# Mutating an antibody against WhiB

The antibody covers a mostly helical surface of the transcriptional regulator WhiB, where leucines and valines lie among charged arginines and glutamates. All structures and binding outcomes here are computed predictions, not laboratory measurements.

Target sequence: MDWRSKAACLKENPEMFFPVGSSSAAVAQAERAKAVCGECNVRERCLTYALETGQDTGVWGGASEDERKSLRRRIAREQRVASLV

Starting Fv: VH: QVQLKESGPGLVAPSQSLSITCTVSGFSLTSYAVHWVRQPPGKGLEWLGVIYILGVTLYNSALMSRLSINRDNSKSQVFLKLNSLQTDDTAIYYCAREDEEDETYFAYWGQGTLVTVSA VL: DIQMTQSPASLSASVGETVTITCRASENDKILVAWYQHKQGKSPQLLVYNVYKLAEGVPSRFSGSGSGTQFSLKINSLQPEDFGSYYCQHVRLLGSTFGGGTKLEIK

Predicted structure:
């Protein structure tokens, strides 16, 4: 079963999850999107998908672009350390 | 000096919610991830979840429908909430700090707080 | 989720002996392993991280090893203070899993 069909964000305007710019309105939009993701039963699958596929924009699995960039750097470091063991 | 200390309710009835506070000192919550771990009586350690430095949370998949982690960075506090308690949620609950240099390994632990779920 | 199968579940040994505890990961996908000691009434203590690196303050009689899906904690020259439970741990971004534990009893 495709986890996307169970996502809470399907009931919302998709543009909500792609705030543009750094204005206070864009920040508020990102926070509203994160709140919807917080109620989503498939939030972590969504986040995993975005991390694995390299989604650079938007809110995915309750994580902003900056949050996912931080998490991807951590994943890369973990993989690098594991390859040296 | 890095310290973590859990404060919880002790005794809670089934079907209610558990709230535990981890108060930290010696580091910033914006610099180190904090994890939650529990140990039911007579059983092993069980990882519950994490809050990362920018605020993303991840949870144990078996508990994620009932579990939430939040924080207040200005008060140096991390909060664990577990809803719809069952008697098998009885455990010692720990918070632990991640070592930034060496990934998801817990070098610092709180003392733990016993929570008993009983009618 | 990666499962960590730890063995043995319990172990008895004498002071001065060398013991080895093992963990097997369910998947071989570039995993890192840590080991913890947990004495009754205390918090867990990190012993080994990144498979083989000793945590600060841990005696050199402890060592970790392994690769692929097989990982071990070795305790040389067992001391009375080494009794307690030991846990292996796998962590990754999306979660962490502890092994089932090994209770080490000193004779």
């Amino acid at each position: 079963m495709d986890w996307r069909s169970k996502a809470a964000c399907l009931k919302e305007n998709p543009e909500m999850f792609f705030p543009v710019g750094s204005s206070s309105a864009a920040v508020a939009q990102a926070e509203r999107a994160k709140a919807v993701c917080g109620e989503c039963n498939v939030r972590e699958r969504c986040l995993t998908y975005a991390l694995e596929t390299g989604q650079d924009t938007g809110v995915w699995g309750g994580a902003s672009e900056d949050e996912r960039k931080s998490l991807r750097r951590r994943i890369a470091r973990e993989q690098r350390v594991a390859s040296l063991v | 000096q890095v310290q973590l200390k859990e404060s919880g309710p002790g005794l809670v009835a089934p079907s209610q919610s558990l709230s535990i506070t981890c108060t930290v000192s010696g580091f910033s919550l914006t610099s180190y991830a904090v994890h939650w771990v529990r140990q039911p009586p007579g059983k092993g350690l069980e990882w519950l979840g994490v809050i990362y430095i920018l605020g993303v949370t991840l949870y144990n998949s078996a508990l994620m429908s009932r579990l939430s982690i939040n924080r207040d960075n200005s008060k140096s506090q991390v909060f664990l909430k577990l809803n719809s308690l069952q008697t098998d949620d009885t455990a010692i609950y720990y918070c632990a700090r991640e070592d930034e240099e060496d990934e998801t390994y817990f070098a610092y632990w709180g003392q733990g707080t016993l929570v008993t779920v009983s009618a | 989720d990666i499962q960590m199968t730890q063995s043995p579940a319990s172990l008895s040994a004498s002071v001065g002996e060398t013991v080895t505890i093992t963990c097997r990961a369910s998947e071989n996908d570039k995993i890192l392993v840590a080991w913890y000691q947990h004495k009754q009434g205390k918090s867990p203590q990190l012993l080994v991280y990144n498979v083989y690196k000793l945590a600060e303050g841990v005696p050199s009689r402890f060592s970790g090893s392994g690769s692929g899906t097989q990982f071990s904690l070795k305790i040389n020259s067992l001391q009375p203070e080494d009794f307690g439970s030991y846990y292996c741990q796998h962590v990754r971004l999306l979660g962490s899993t502890f092994g089932g534990g090994t209770k080490l009893e000193i004779k």

Numbering runs sequentially along each chain. Antibody residues are marked VH or VL, and unmarked residues belong to WhiB.

## 1. VH I53F/VL I31M

VH I53, in CDR-H2, grazes S70, while VL I31, in CDR-L1, has no lasting contact. Do these mutations compromise predicted binding relative to the starting design?

Yes, severely, so the start is kept. The mutant cannot be placed reliably on WhiB, leaving no contacts to explain the loss.

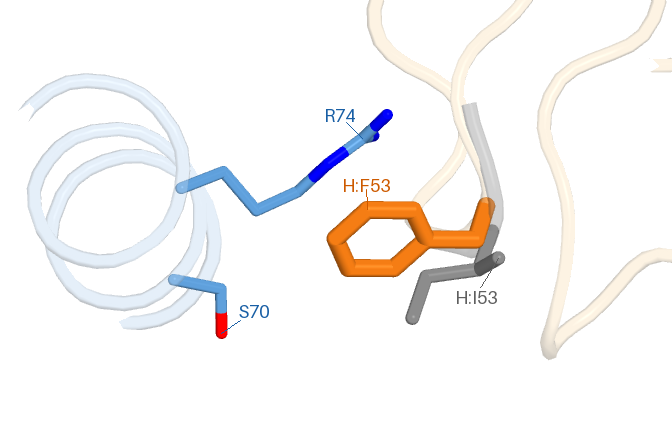
VH I53F near S70 and R74, with the old side chain gray, the new one orange and target residues blue. Only one of the repeated predictions is pictured each time, with dashes for its possible hydrogen bonds; the discussion ignores those that don't recur across predictions.

## 2. VH Y59E/T104K

The backbone of VH Y59, in CDR-H2, hydrogen-bonds to E44, and VH T104, in CDR-H3, brushes R74 and E78. Is any binding penalty predicted?

Yes, a penalty. VH E59 forms a salt bridge with R43, and VH K104 rests against E78. These gains may not repay the lost hydrogen bond and the cost of partly burying new charges.

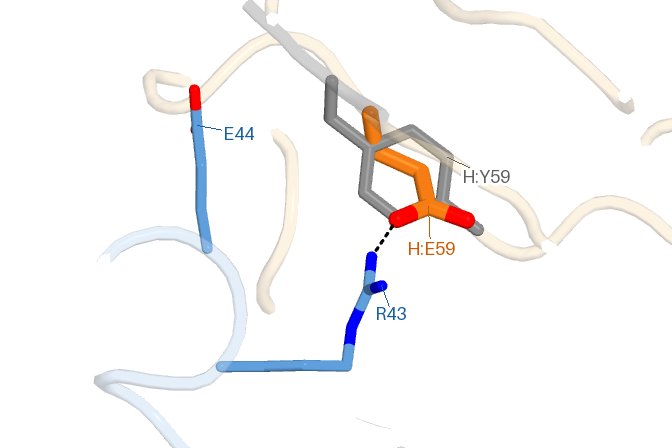
VH Y59E beside target R43 and E44.

## 3. VH I53Q

Glutamine replaces the isoleucine that grazes S70. True or false: relative to the starting design, this would favor predicted binding.

True, and the mutant becomes the best design so far. VH Q53 only brushes R74, while VL L93 loses contact with L71. A polar amide may suit this exposed, polar neighborhood better than a bulky hydrocarbon.

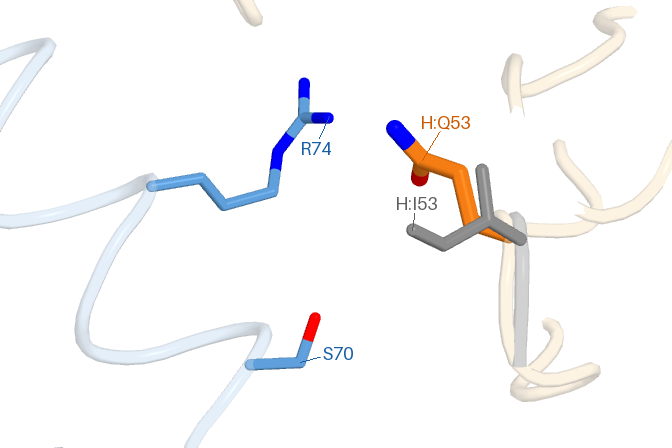
VH I53Q beside target S70 and R74.

## 4. VH Y52V/Q53P

In CDR-H2, VH Y52 lies against L71 and R74, and VH Q53 brushes R74. Does this pair leave predicted binding unchanged?

Yes, essentially, and it is not adopted. VH V52 keeps only L71, and VH P53 has no stable partner. VL L93 picks up R74, perhaps compensating for the missing ring, while VL N50 leaves V81.

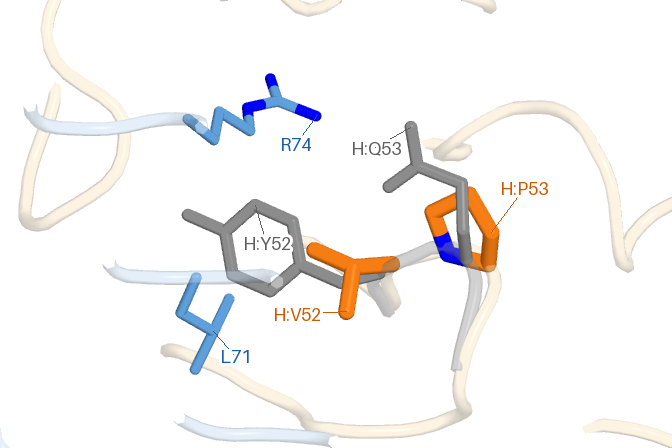
VH Y52V/Q53P with target L71 and R74.

## 5. VH Y52H/VL R92S

VH Y52 contacts L71 and R74, while VL R92, in CDR-L3, just reaches E78. Can these mutations be regarded as beneficial for modelled engagement of WhiB?

No, they are detrimental. VH H52 keeps L71 and hydrogen-bonds to R74, and VL S92 still skims E78. VH Q53 and VH T57 also gain hydrogen bonds, though VL N50 leaves V81. The contacts do not explain the decline.

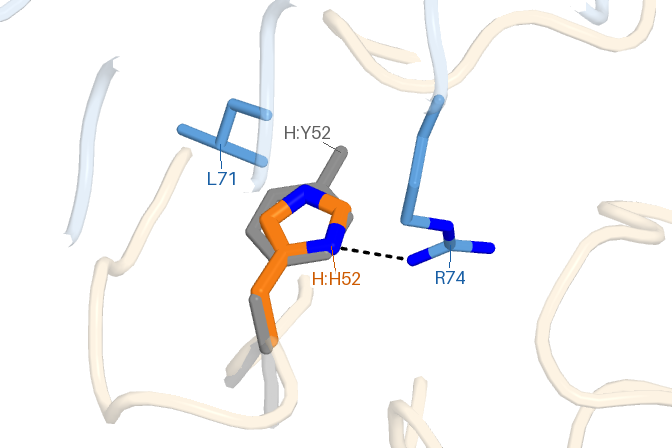
VH Y52H with target L71 and R74.

## 6. VL L32M/L94I

VL L32, in CDR-L1, covers V81 and A82, and VL L94, in CDR-L3, covers T48 and L51. Does this mutant compromise predicted binding relative to the best design so far?

Yes, it does. VL M32 adds V85, but VL I94 retains only T48. Losing hydrophobic contact with L51 is a plausible cause, although neither mutation is tested alone.

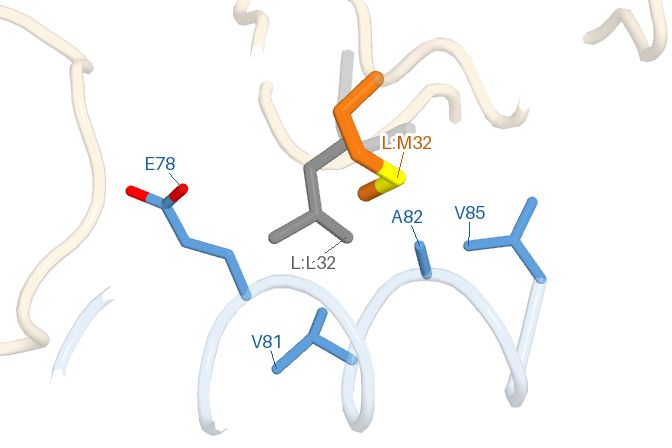
VL L32M with target E78, V81, A82 and V85.

## 7. VL L93D/L94W

In CDR-L3, VL L93 sits against I75 and hydrogen-bonds to E78 through its backbone, while VL L94 meets T48 and L51. Is any binding penalty expected?

Yes, a large one. The antibody docks differently, with VL D93 against R77 and salt-bridged to R80, and VL W94 on L84. The original, largely nonpolar patch probably cannot accept this combination of charge and bulk.

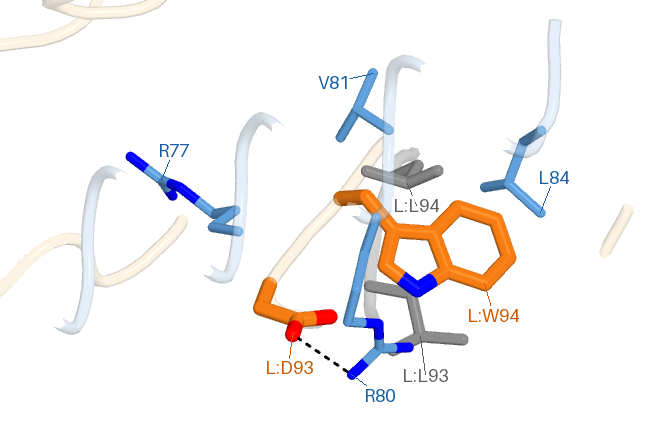
VL L93D/L94W with target R77, R80, V81 and L84, the old binder overlaid on the new pose.

## 8. VH L54Y/VL V51P

VH L54, in CDR-H2, leans on E67, and VL V51, in CDR-L2, on V85. True or false: relative to the best design so far, these mutations would favor binding.

False; they are predicted to disfavor it. VH Y54 trades E67 for S70, L71 and R74. VL P51 keeps V85, but neighboring VL N50 loses V81. Despite gains elsewhere, the ring may fit poorly or the proline may strain its loop.

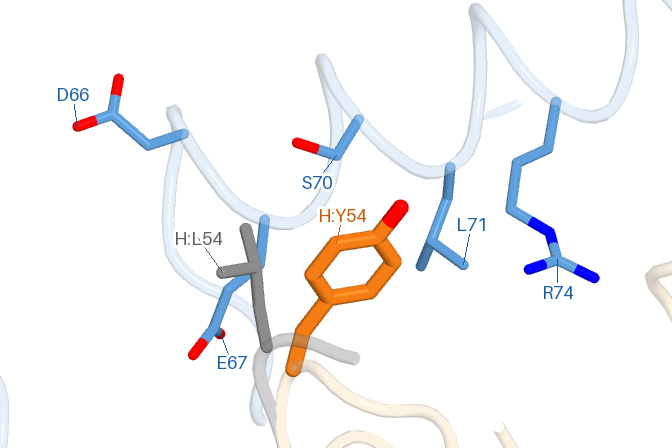
VH L54Y with target D66, E67, S70, L71 and R74.

## 9. VH L58I/VL Y52F

VH L58, in CDR-H2, touches E44, and VL Y52, in CDR-L2, touches V85. Do these mutations leave computed binding unchanged?

No, it goes down. Both residues keep their partners, and VL L93 adds L71 and R74, so the contacts offer no clear explanation.

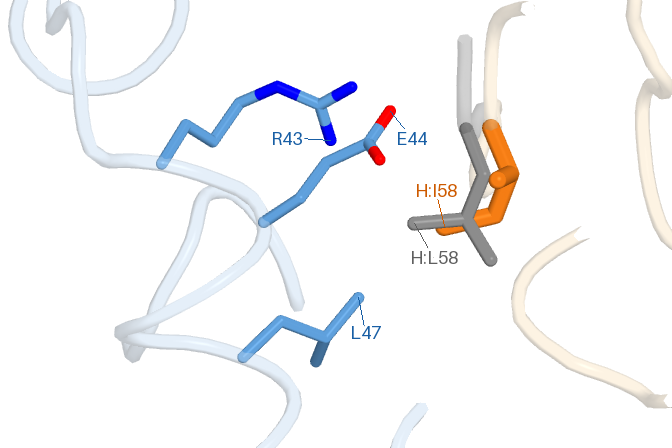
VH L58I with target R43, E44 and L47.

## 10. VH L54I

The leucine resting on E67 becomes its isomer. Can this be regarded as beneficial for predicted engagement?

No, it is detrimental. VH I54 keeps E67 and adds L71, while VH Q53 and VH T57 gain hydrogen bonds. Isoleucine branches nearer the backbone than leucine, which may suit this loop less well despite the extra contacts.

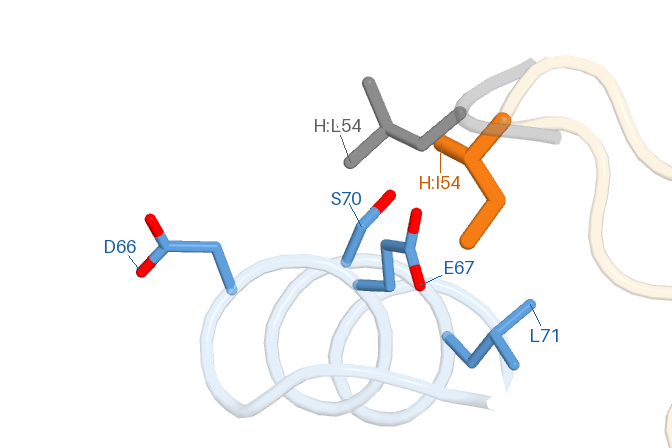
VH L54I with target D66, E67, S70 and L71.

## 11. VL V51Q

VL V51 lies against V85, the target's last residue. Does glutamine compromise predicted binding relative to the best design so far?

No, it roughly matches it, and valine stays. VL Q51 only skims V85, suggesting that close packing from this position contributes little.

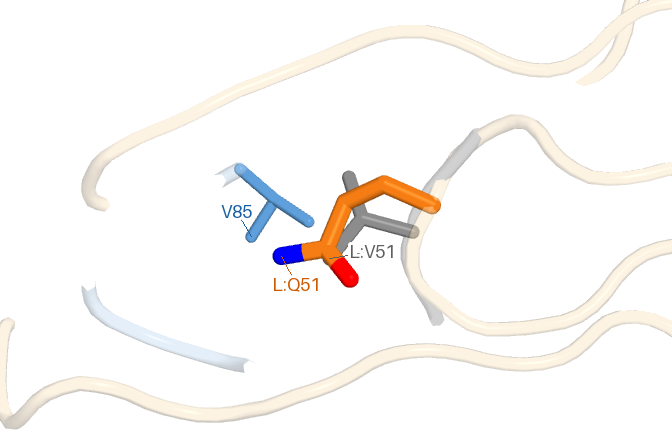
VL V51Q beside target V85.

## 12. VH Y59N/VL N50S

VH Y59 hydrogen-bonds to E44 through its backbone, and VL N50, in CDR-L2, rests on V81. Is any binding penalty predicted?

None; the pair brings a bonus and joins VH I53Q in the best design so far. VH N59 hydrogen-bonds to E44, while VL S50 lightly touches V81 and V85. R74 loses VH Y52 but gains a hydrogen bond from VH Q53 and contact with VL L93. The small amide may suit E44, but the mutations' contributions cannot be separated.

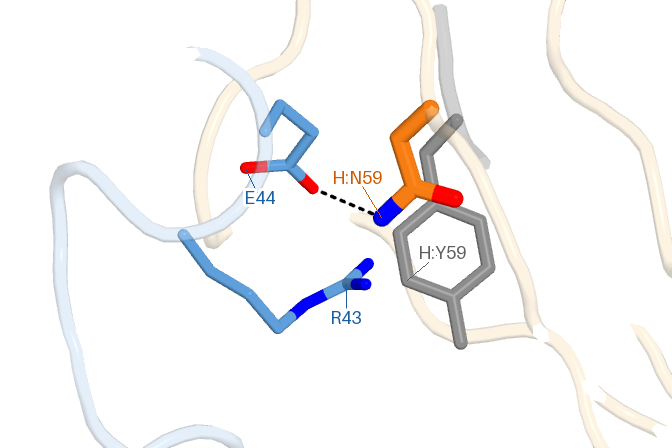
VH Y59N beside target R43 and E44.

## 13. VH V56Y

VH V56, in CDR-H2, nestles among A63, E67 and L71. True or false: relative to the best design so far, tyrosine would favor binding.

False; it is predicted to disfavor it. VH Y56 keeps those partners, adds L47 and G62, and hydrogen-bonds to R43 and the G61 backbone. The ring may crowd a site that valine already fills well.

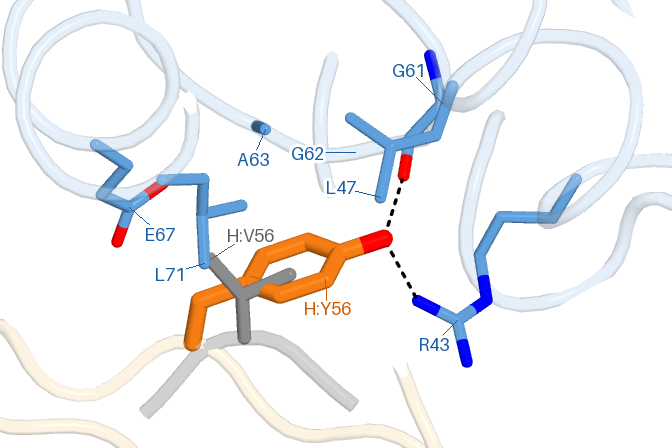
VH V56Y with target R43, L47, G61, G62, A63, E67 and L71.

## 14. VH E98T

VH E98, in CDR-H3, forms a salt bridge with R74. Does threonine leave predicted binding unchanged?

No, it goes down. VH T98 makes no persistent contact with WhiB. Shorter and uncharged, it cannot replace the salt bridge, which likely accounts for the loss.

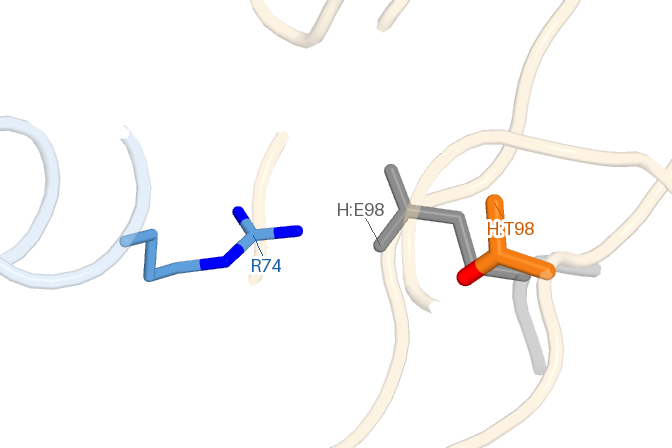
VH E98T beside target R74.

## 15. VL S50G/V51I

VL S50 grazes V81 and V85, and VL V51 sits against V85. Can this pair be regarded as beneficial for modelled engagement?

No, it is about neutral and is not kept. VL G50 brushes V85 and VL I51 rests against it, while VL Y52 loses it. This edge of the interface appears tolerant.

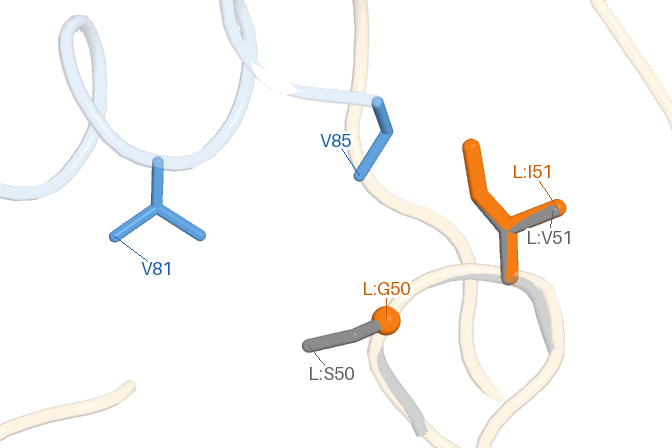
VL S50G/V51I with target V81 and V85.

## What WhiB wants from a binder

The best design overall is mutant 12, carrying VH I53Q/Y59N and VL N50S. Its predicted binding is far better than that of the starting design, with moderate confidence in the modelled interface.

Final Fv: VH: QVQLKESGPGLVAPSQSLSITCTVSGFSLTSYAVHWVRQPPGKGLEWLGVIYQLGVTLNNSALMSRLSINRDNSKSQVFLKLNSLQTDDTAIYYCAREDEEDETYFAYWGQGTLVTVSA VL: DIQMTQSPASLSASVGETVTITCRASENDKILVAWYQHKQGKSPQLLVYSVYKLAEGVPSRFSGSGSGTQFSLKINSLQPEDFGSYYCQHVRLLGSTFGGGTKLEIK

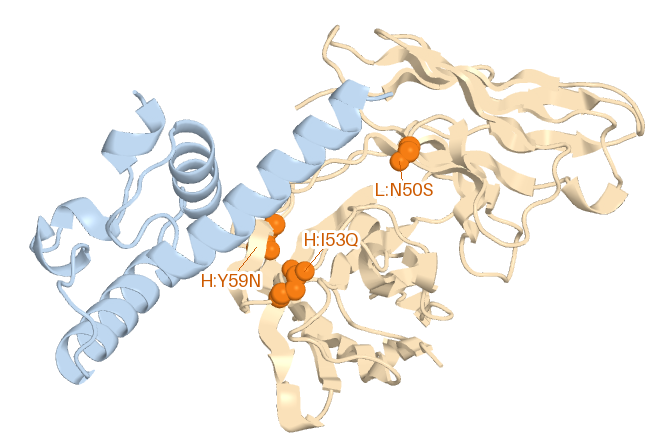
The final complex, with WhiB pale blue, the antibody pale orange and side chains that differ from the start as orange spheres.

The predictions favor aliphatic side chains on the nonpolar parts of the helices, with polar partners for the surrounding charges. CDR-H2 carries much of the interface, with leucine at VH 54 against E67 and compact valine at VH 56 among A63, E67 and L71. In CDR-L3, leucines at VL 93 and 94 cover T48, L51 and I75, although these positions are only mutated in pairs.

Around R74, single mutations support glutamate at VH 98 and glutamine at VH 53. Asparagine at VH 59, facing E44, is favored in combination with serine at VL 50. The final model also has salt bridges from VH E101 and VH E103 to R77, and from VL R92 to E52, none tested in isolation. VL 51 is more permissive, accepting glutamine with little predicted effect.

The predictions argue against tyrosine at VH 56, isoleucine at VH 54 and losing the acid at VH 98. They most strongly disfavor VH I53F/VL I31M and VL L93D/L94W. Extra contacts alone are a poor guide, since several mutants gain them while their predicted binding falls.